# Side-chain chemistry at a nanobody interface with a bacterial NTF2 family protein

A surface that mixes oily and charged groups poses a chemical problem: a binder must cover the nonpolar parts while compensating any polar group it cuts off from water. The target here, a bacterial nuclear transport factor 2 (NTF2) family protein, presents such a surface, with methionines, prolines and aromatic rings lying among aspartates and arginines. All structures and outcomes below come from computation rather than experiment.

Target sequence: MPDTTNTKSDLEILTQLNADFLASVQNGDVRRFEQILAEDFMASLPDFLLRDKKQFLDMMAAPRPFGELKADDVRIRLLGDFAIIHAHMTFRTADGVRRQGRYTDDWQRRDGKWLCVAANTFWEP

Starting nanobody: QVQLVESGGGLVQAGGSLRLSCAASRRIDSLSLMAWFRQAPGKEREFVAKIITNTGSTTYGDSVKGRFTISRDKGKNTVYLQMDSLKPEDTAVYYCAADYWFLPETGPALYGYWGQGTQVTVSS

Predicted starting complex, target first:
């Protein structure tokens, strides 16, 4: 069976980056976000604010009113030096309500390194 | 980290008015929500009002609806609570709260940042 090491390596890298992104949201890991977000990163969020990297990191440093953040139905689409990660997510709010949502994160290979350039997230009101 | 500082509390006669201010250490247009809560002696912390910082949309607790108005001044990083037609039952420590997360619930567990509070006392 042919092994396309470059494609397999990219999928393996992006799979780990998706896991790191979720863990970083769950744990407020600003240092990890500084490493994996592009300097021109922007996020669209359900509060109708478009956040640049600095504003997103401020948000990630804040206490989170939720836990048990999980992703499933993960699909990674490799488009050359660009990639899109689609996923379903679930979490539990601090007052015990289970919520769900979906996200799409855009990644770009820059200087041999995959960086997140955009995130778009929707969750149940 | 967001710091919130309340001011404007004090002693006021029933039927009077008072305006509380909450100064935020960051621009309020980067926060999703700002809110006021209050806690009277022997009672649970009660939701008073919230404002969605981006849209200016407001929600009020039933006990204050029609008497209190939450507003904002993005240029001063400040949220206000105008309290009119005050009653002795409004006596409480008033807390400013803020959060980056856009969740629809009103409970205090859903807010990540809190001020230290300002006392409002309404005398008969």
């Amino acid at each position: 069976m042919p092994d396309t090491t470059n494609t397999k390596s990219d999928l393996e890298i992006l799979t780990q980056l998706n896991a790191d992104f979720l863990a970083s949201v769950q744990n407020g890991d600003v240092r990890r976000f500084e490493q994996i977000l592009a300097e021109d990163f922007m996020a669209s969020l359900p509060d109708f604010l478009l956040r640049d990297k600095k504003q997103f990191l401020d948000m990630m440093a804040a206490p989170r009113p939720f836990g048990e953040l999980k992703a499933d139905d993960v699909r990674i689409r490799l488009l050359g030096d660009f990639a899109i990660i689609h996923a379903h997510m679930t979490f539990r709010t601090a007052d015990g309500v289970r919520r769900q949502g979906r996200y799409t994160d855009d990644w770009q290979r820059r200087d041999g390194k995959w960086l997140c350039v955009a995130a778009n997230t929707f969750w149940e009101p | 980290q967001v710091q919130l500082v309340e001011s404007g509390g004090g002693l006021v006669q029933a039927g009077g008015s008072l305006r509380l201010s909450c100064a935020a250490s960051r621009r309020i247009d980067s926060l999703s929500l700002m809110a006021w809560f209050r806690q009277a002696p022997g009672k649970e912390r009660e939701f008073v009002a919230k404002i969605i910082t981006n849209t200016g949309s407001t929600t009020y607790g039933d006990s204050v609806k029609g008497r209190f108005t939450i507003s904002r001044d993005k240029g001063k990083n400040t949220v206000y609570l105008q309290m009119d037609s005050l009653k002795p039952e409004d006596t409480a420590v008033y807390y400013c709260a803020a959060d980056y997360w856009f969740l629809p619930e009103t409970g205090p567990a859903l807010y990540g940042y809190w001020g230290q509070g300002t006392q409002v006392t309404v005398s008969s």

Residues are numbered sequentially along each chain, not by an antibody scheme. Mutations are always in the nanobody, and each variant is made from and compared with the working design, the best found up to that point.

## R26V, Y100R and W101S

In CDR1, R26 forms a salt bridge with target D58. In CDR3, Y100 lies against target D58, M59 and A62, while W101 covers target M59, M60, R64, P65 and F66 and hydrogen-bonds to the backbone of P63. If we introduce R26V, Y100R and W101S, we see far looser predicted binding.

No reliable bound arrangement emerges. Losing the broadly buried indole is a plausible cause, but the three mutations cannot be separated here.

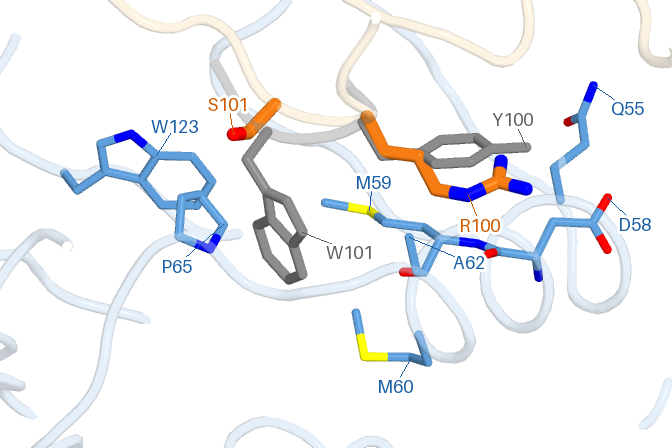
W101S and Y100R, overlaid on the earlier design's pose near target D58, M59, M60 and P65, with old side chains gray, new ones orange and target residues blue. Only one of the repeated predictions is pictured each time, with dashes for its possible hydrogen bonds; some don't hold up in repeat predictions, and the text doesn't count them.

## R26K and S30K

R26K changes the partner of target D58, and S30K alters a CDR1 residue whose backbone hydrogen-bonds to target R51. In the model, this variant behaves as a binder about equivalent to the working design, and it is not kept.

K26 finds no stable partner, while K30 retains the backbone bond and reaches target Q55. Either the salt bridge contributes little or the new contact offsets its loss.

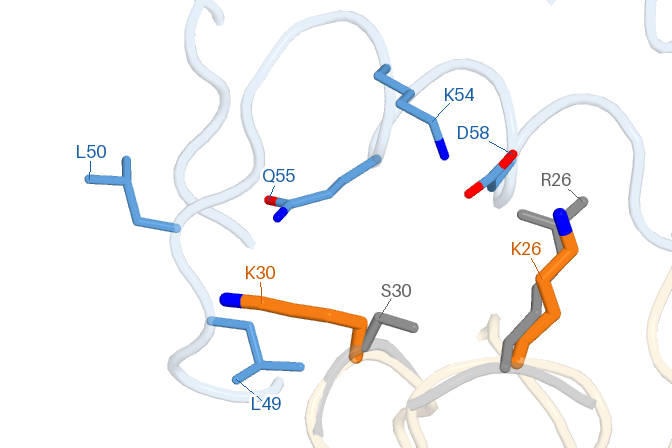
S30K and R26K near target K54, Q55 and D58.

## S32M

S32, in CDR1, sits against target D47 and hydrogen-bonds to both D47 and R51. The predicted consequence of S32M for complex formation is a large loss.

Methionine still touches D47 but makes neither bond. The nanobody's N54 also loses its hydrogen bond to the backbone of target F48, and F102 its backbone bond to target W123. A longer, nonpolar side chain probably suits this charged spot poorly and unsettles the neighbouring loops.

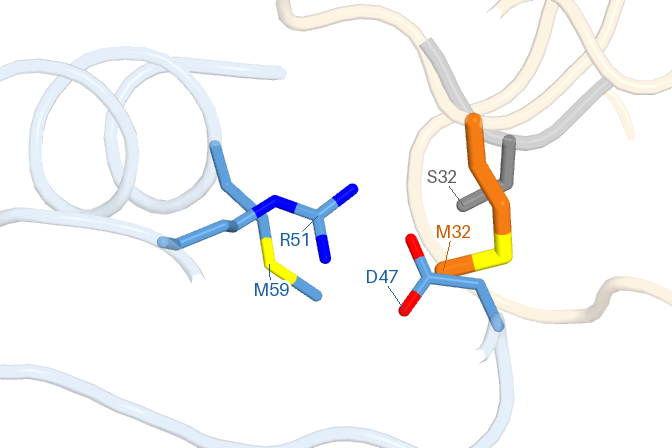
S32M with target D47, R51 and M59.

## S32Y

S32Y gives the same partner of target D47 and R51 a hydroxyl mounted on a ring. If it goes ahead, the working design is expected to remain the better binder.

Tyrosine rests on D47 without either hydrogen bond, and the nanobody's N54 again lets go of the target backbone, although F102 gains packing on target W123. A hydroxyl alone seems insufficient, presumably because it must sit close to the main chain.

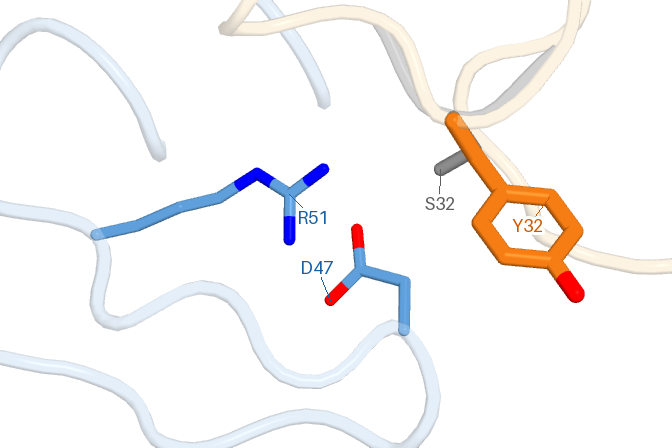
S32Y beside target D47 and R51.

## Y100R and F102Y

Y100R replaces the ring over target D58, M59 and A62. F102Y alters a CDR3 residue that contacts target P46 and D47 and bonds through its backbone to W123. Introducing both gives much weaker predicted binding.

The model settles on no dependable complex, so contacts offer no explanation. Both mutations make the loop more polar, but neither can be blamed individually.

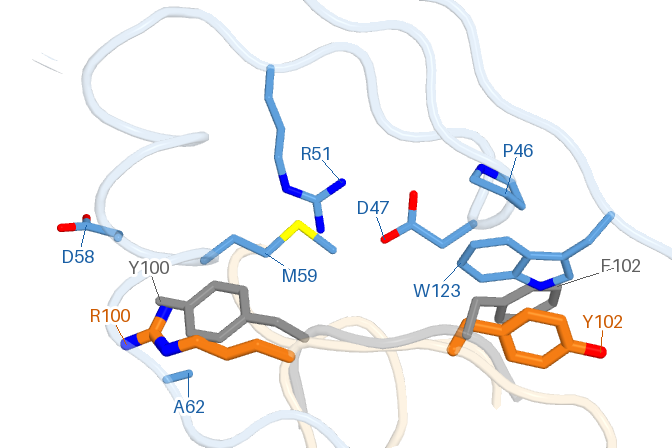
Y100R and F102Y with target P46, D47, D58, M59 and W123.

## Y100S, E105R and L110V

Besides shrinking Y100, this variant reverses the charge of E105, which pairs with target R99 while lying near D95, and shortens L110, which rests on target P65 and D95. It behaves as a compromised binder in the prediction and is dropped.

S100 keeps only target M59, R105 merely grazes P125, and V110 skims P65 and T93. The nanobody's A109 picks up target D95. Thinner packing and the lost charge pair may both contribute.

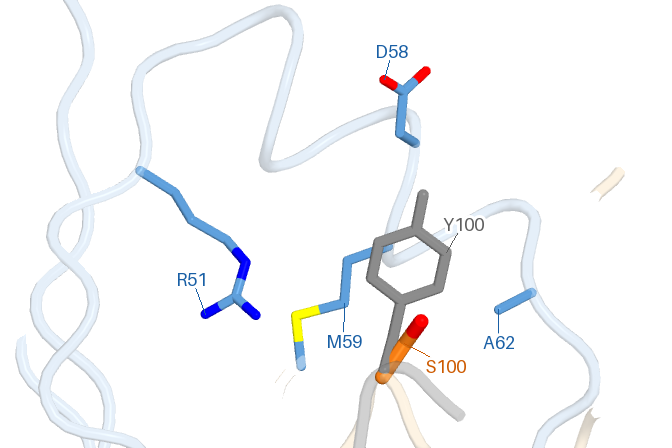
Y100S near target R51, D58, M59 and A62.

## Y100A

Y100A alone removes the ring from target D58, M59 and A62. The computed consequence for complex formation is no real difference, and the working design stands.

Alanine touches only M59. Elsewhere, the nanobody's P104 meets target R99, while E105 loses its salt bridge to that residue. Neither the ring nor this charge pair appears essential, which suggests that size at position 100 was not the main problem in the preceding variant.

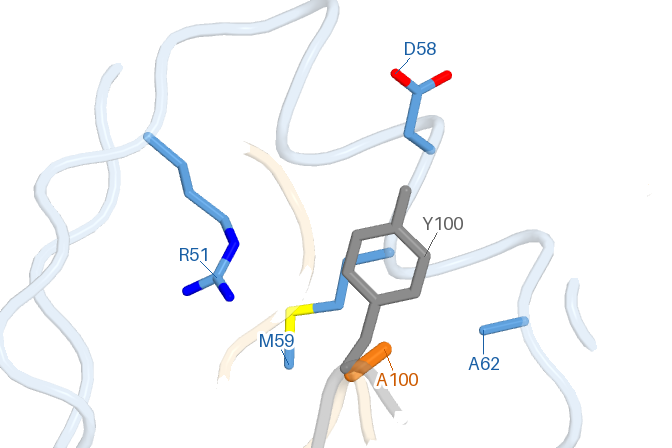
Y100A near target R51, D58, M59 and A62.

## D29E, L103V and Y113R

D29, in CDR1, only brushes target L49. In CDR3, L103 nestles among target P65, F91, T93 and W123, and Y113 covers target A62 and P63. If D29E, L103V and Y113R go ahead, the working design is predicted to be by far the better binder.

No trustworthy pose results. Valine may underfill the hydrophobic site and arginine may replace the tyrosine ring poorly, but these remain untested inferences.

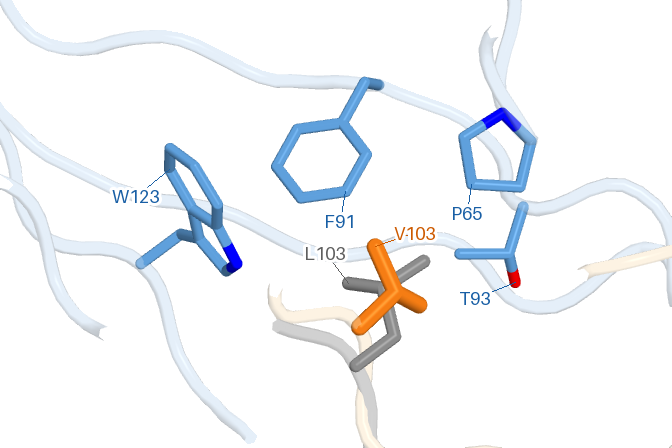
L103V among target P65, F91, T93 and W123.

## F102L

F102 contacts target P46 and D47 and makes a backbone hydrogen bond to W123. If we introduce F102L, predicted binding holds steady, and the mutation is not retained.

Leucine gives up P46 but preserves the D47 contact and the backbone bond, while the nanobody's P104 gains target R99. An aromatic ring seems unnecessary here.

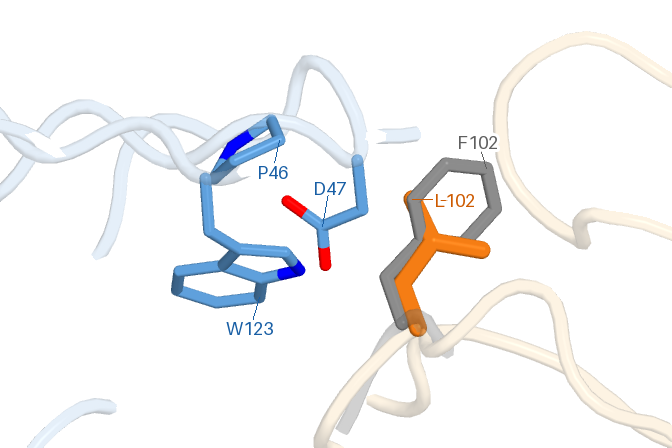
F102L with target P46, D47 and W123.

## G112Y

G112, in CDR3, makes only glancing contact with target P63. Variant G112Y is modelled as roughly the equal of the working design, which stays unchanged.

The ring packs against P63, and the nanobody's W101 gains a hydrogen bond to the backbone of target M59. However, S32 loses its bond to target R51, Y100 its contact with target D58, and F102 its bond to target W123. Gains and losses appear to cancel.

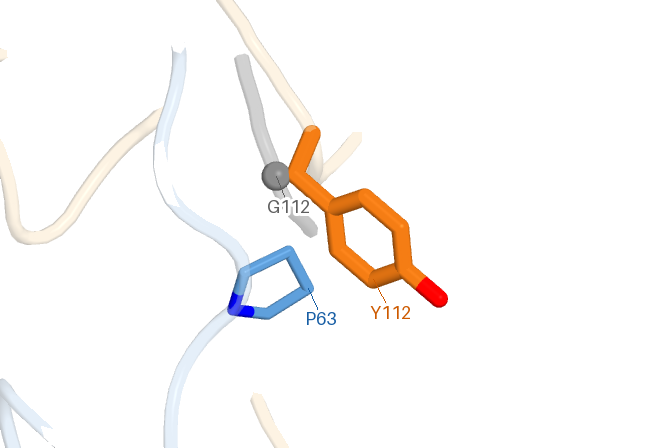
G112Y beside target P63.

## Y100R

Y100R now acts alone on the tyrosine lying over target D58, M59 and A62. Its predicted consequence for the complex is a loss.

Arginine touches D58 without forming a salt bridge, keeps A62 and leaves M59. The nanobody's S32 loses its bond to target R51, although E105 and F110's precursor, L110, gain packing on target R99 and T93, respectively. Since alanine is tolerated and keeps M59, the likely cost is an unpaired charge beside that methionine rather than the missing ring.

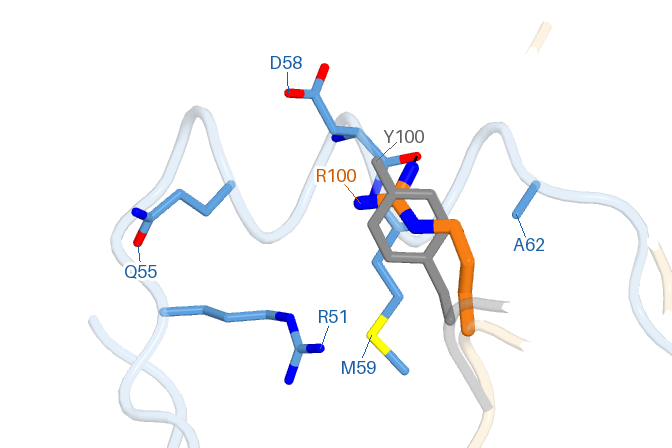
Y100R near target R51, Q55, D58, M59 and A62.

## L110F

L110 rests on target P65 and D95. If L110F goes ahead, the working design is predicted to be outperformed, so this variant takes its place.

Phenylalanine keeps both contacts and extends to target T93 and A94. The broader, flat side chain probably covers this patch more completely, and as the only mutation it can be credited with the gain.

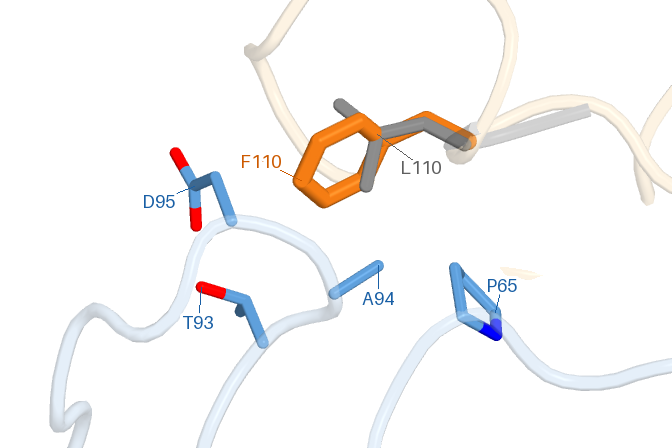
L110F against target P65, T93, A94 and D95.

## S32V

S32V places a small, branched, nonpolar group where serine bonds to target D47 and R51. When we introduce it, we see looser predicted binding, and serine stays.

Valine holds no lasting contact with the target, and the nanobody's N54 once more loses its bond to target F48. Together with methionine and tyrosine, this suggests that the position needs both small size and hydrogen bonding.

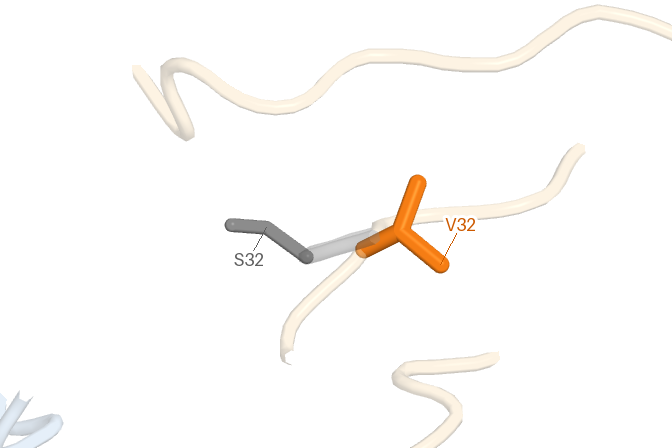
S32V, with the old binder overlaid on the new pose and no target residue close enough to draw.

## N54Y, L103F and A109E

N54, in CDR2, bonds to the backbone of target F48 and touches L49. In the current model, L103 contacts target F91, T93 and W123, and A109 grazes target P65 and A94. The variant combining N54Y, L103F and A109E behaves as an improved binder in the prediction and becomes the working design.

Y54 trades the hydrogen bond for packing on target F48 and L49. F103 adds target P65, F66 and R99 to the leucine's contacts, and E109 settles on target A94, which the nanobody's F110 relinquishes. Fuller burial by the two new rings is a reasonable explanation, although no single mutation is isolated.

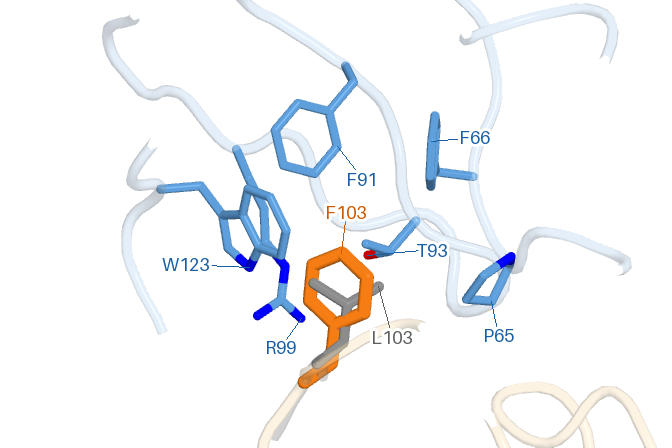
L103F among target P65, F66, F91, T93, R99 and W123.

## D99T and P104R

In CDR3, D99 lightly touches target P63, and P104 lies against target P125. The computed consequence of D99T with P104R is a gain in binding, and both are carried forward.

T99 has no persistent target contact, and R104 still rests on P125. The nanobody's W101 now reaches target W123, while F102 and F103 reach P125 but leave target F48 and F66, respectively. The mutated residues' own contacts do not explain the gain; the loop may have shifted toward the target's C-terminal end.

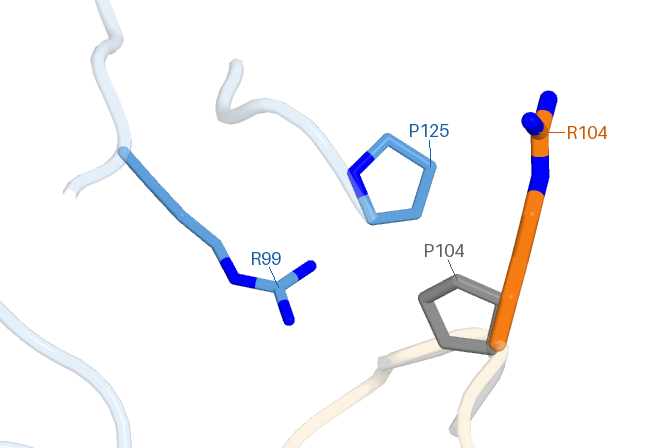
P104R near target R99 and P125.

## What the target asks of a binder

The best design carries N54Y, D99T, L103F, P104R, A109E and L110F. It has a confidently modelled interface and is predicted to bind far better than the starting nanobody.

Final sequence: QVQLVESGGGLVQAGGSLRLSCAASRRIDSLSLMAWFRQAPGKEREFVAKIITYTGSTTYGDSVKGRFTISRDKGKNTVYLQMDSLKPEDTAVYYCAATYWFFRETGPEFYGYWGQGTQVTVSS

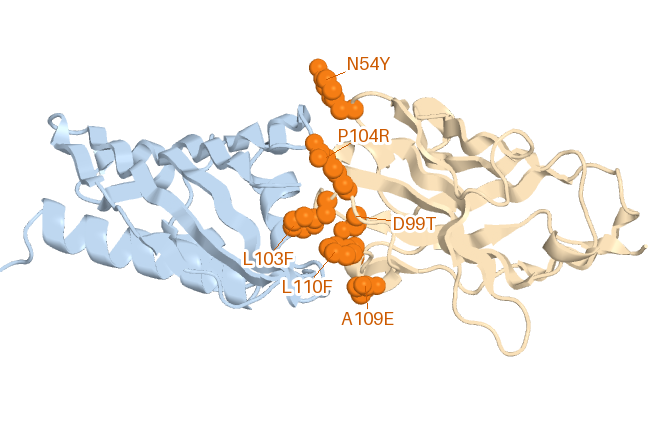
The final complex, with the target pale blue, the nanobody pale orange and side chains that differ from the start as orange spheres.

The predictions favor large hydrophobic side chains in CDR3: W101 over target M59, M60, P65 and F66; F103 among target F91, T93 and W123; and F110 across target P65, T93 and D95. Of these, only position 110 was tested alone. The favored design also places Y54 on target F48 and L49 and Y113 on target A62 and P63, while T99, R104 and E109 are supported only in combination.

At nanobody position 32, the predictions favor a small hydrogen-bonding serine facing target D47. Position 100 accepts tyrosine or alanine, and position 102 accepts phenylalanine or leucine. The salt bridges from R26 to target D58 and from E105 to target R99 persist, though neither appears indispensable.

The predictions argue against bulky or nonpolar residues at nanobody position 32 and against arginine at 100. They also counsel caution in shrinking positions 101, 103 or 110, since each such mutation occurred in a combination expected to weaken binding.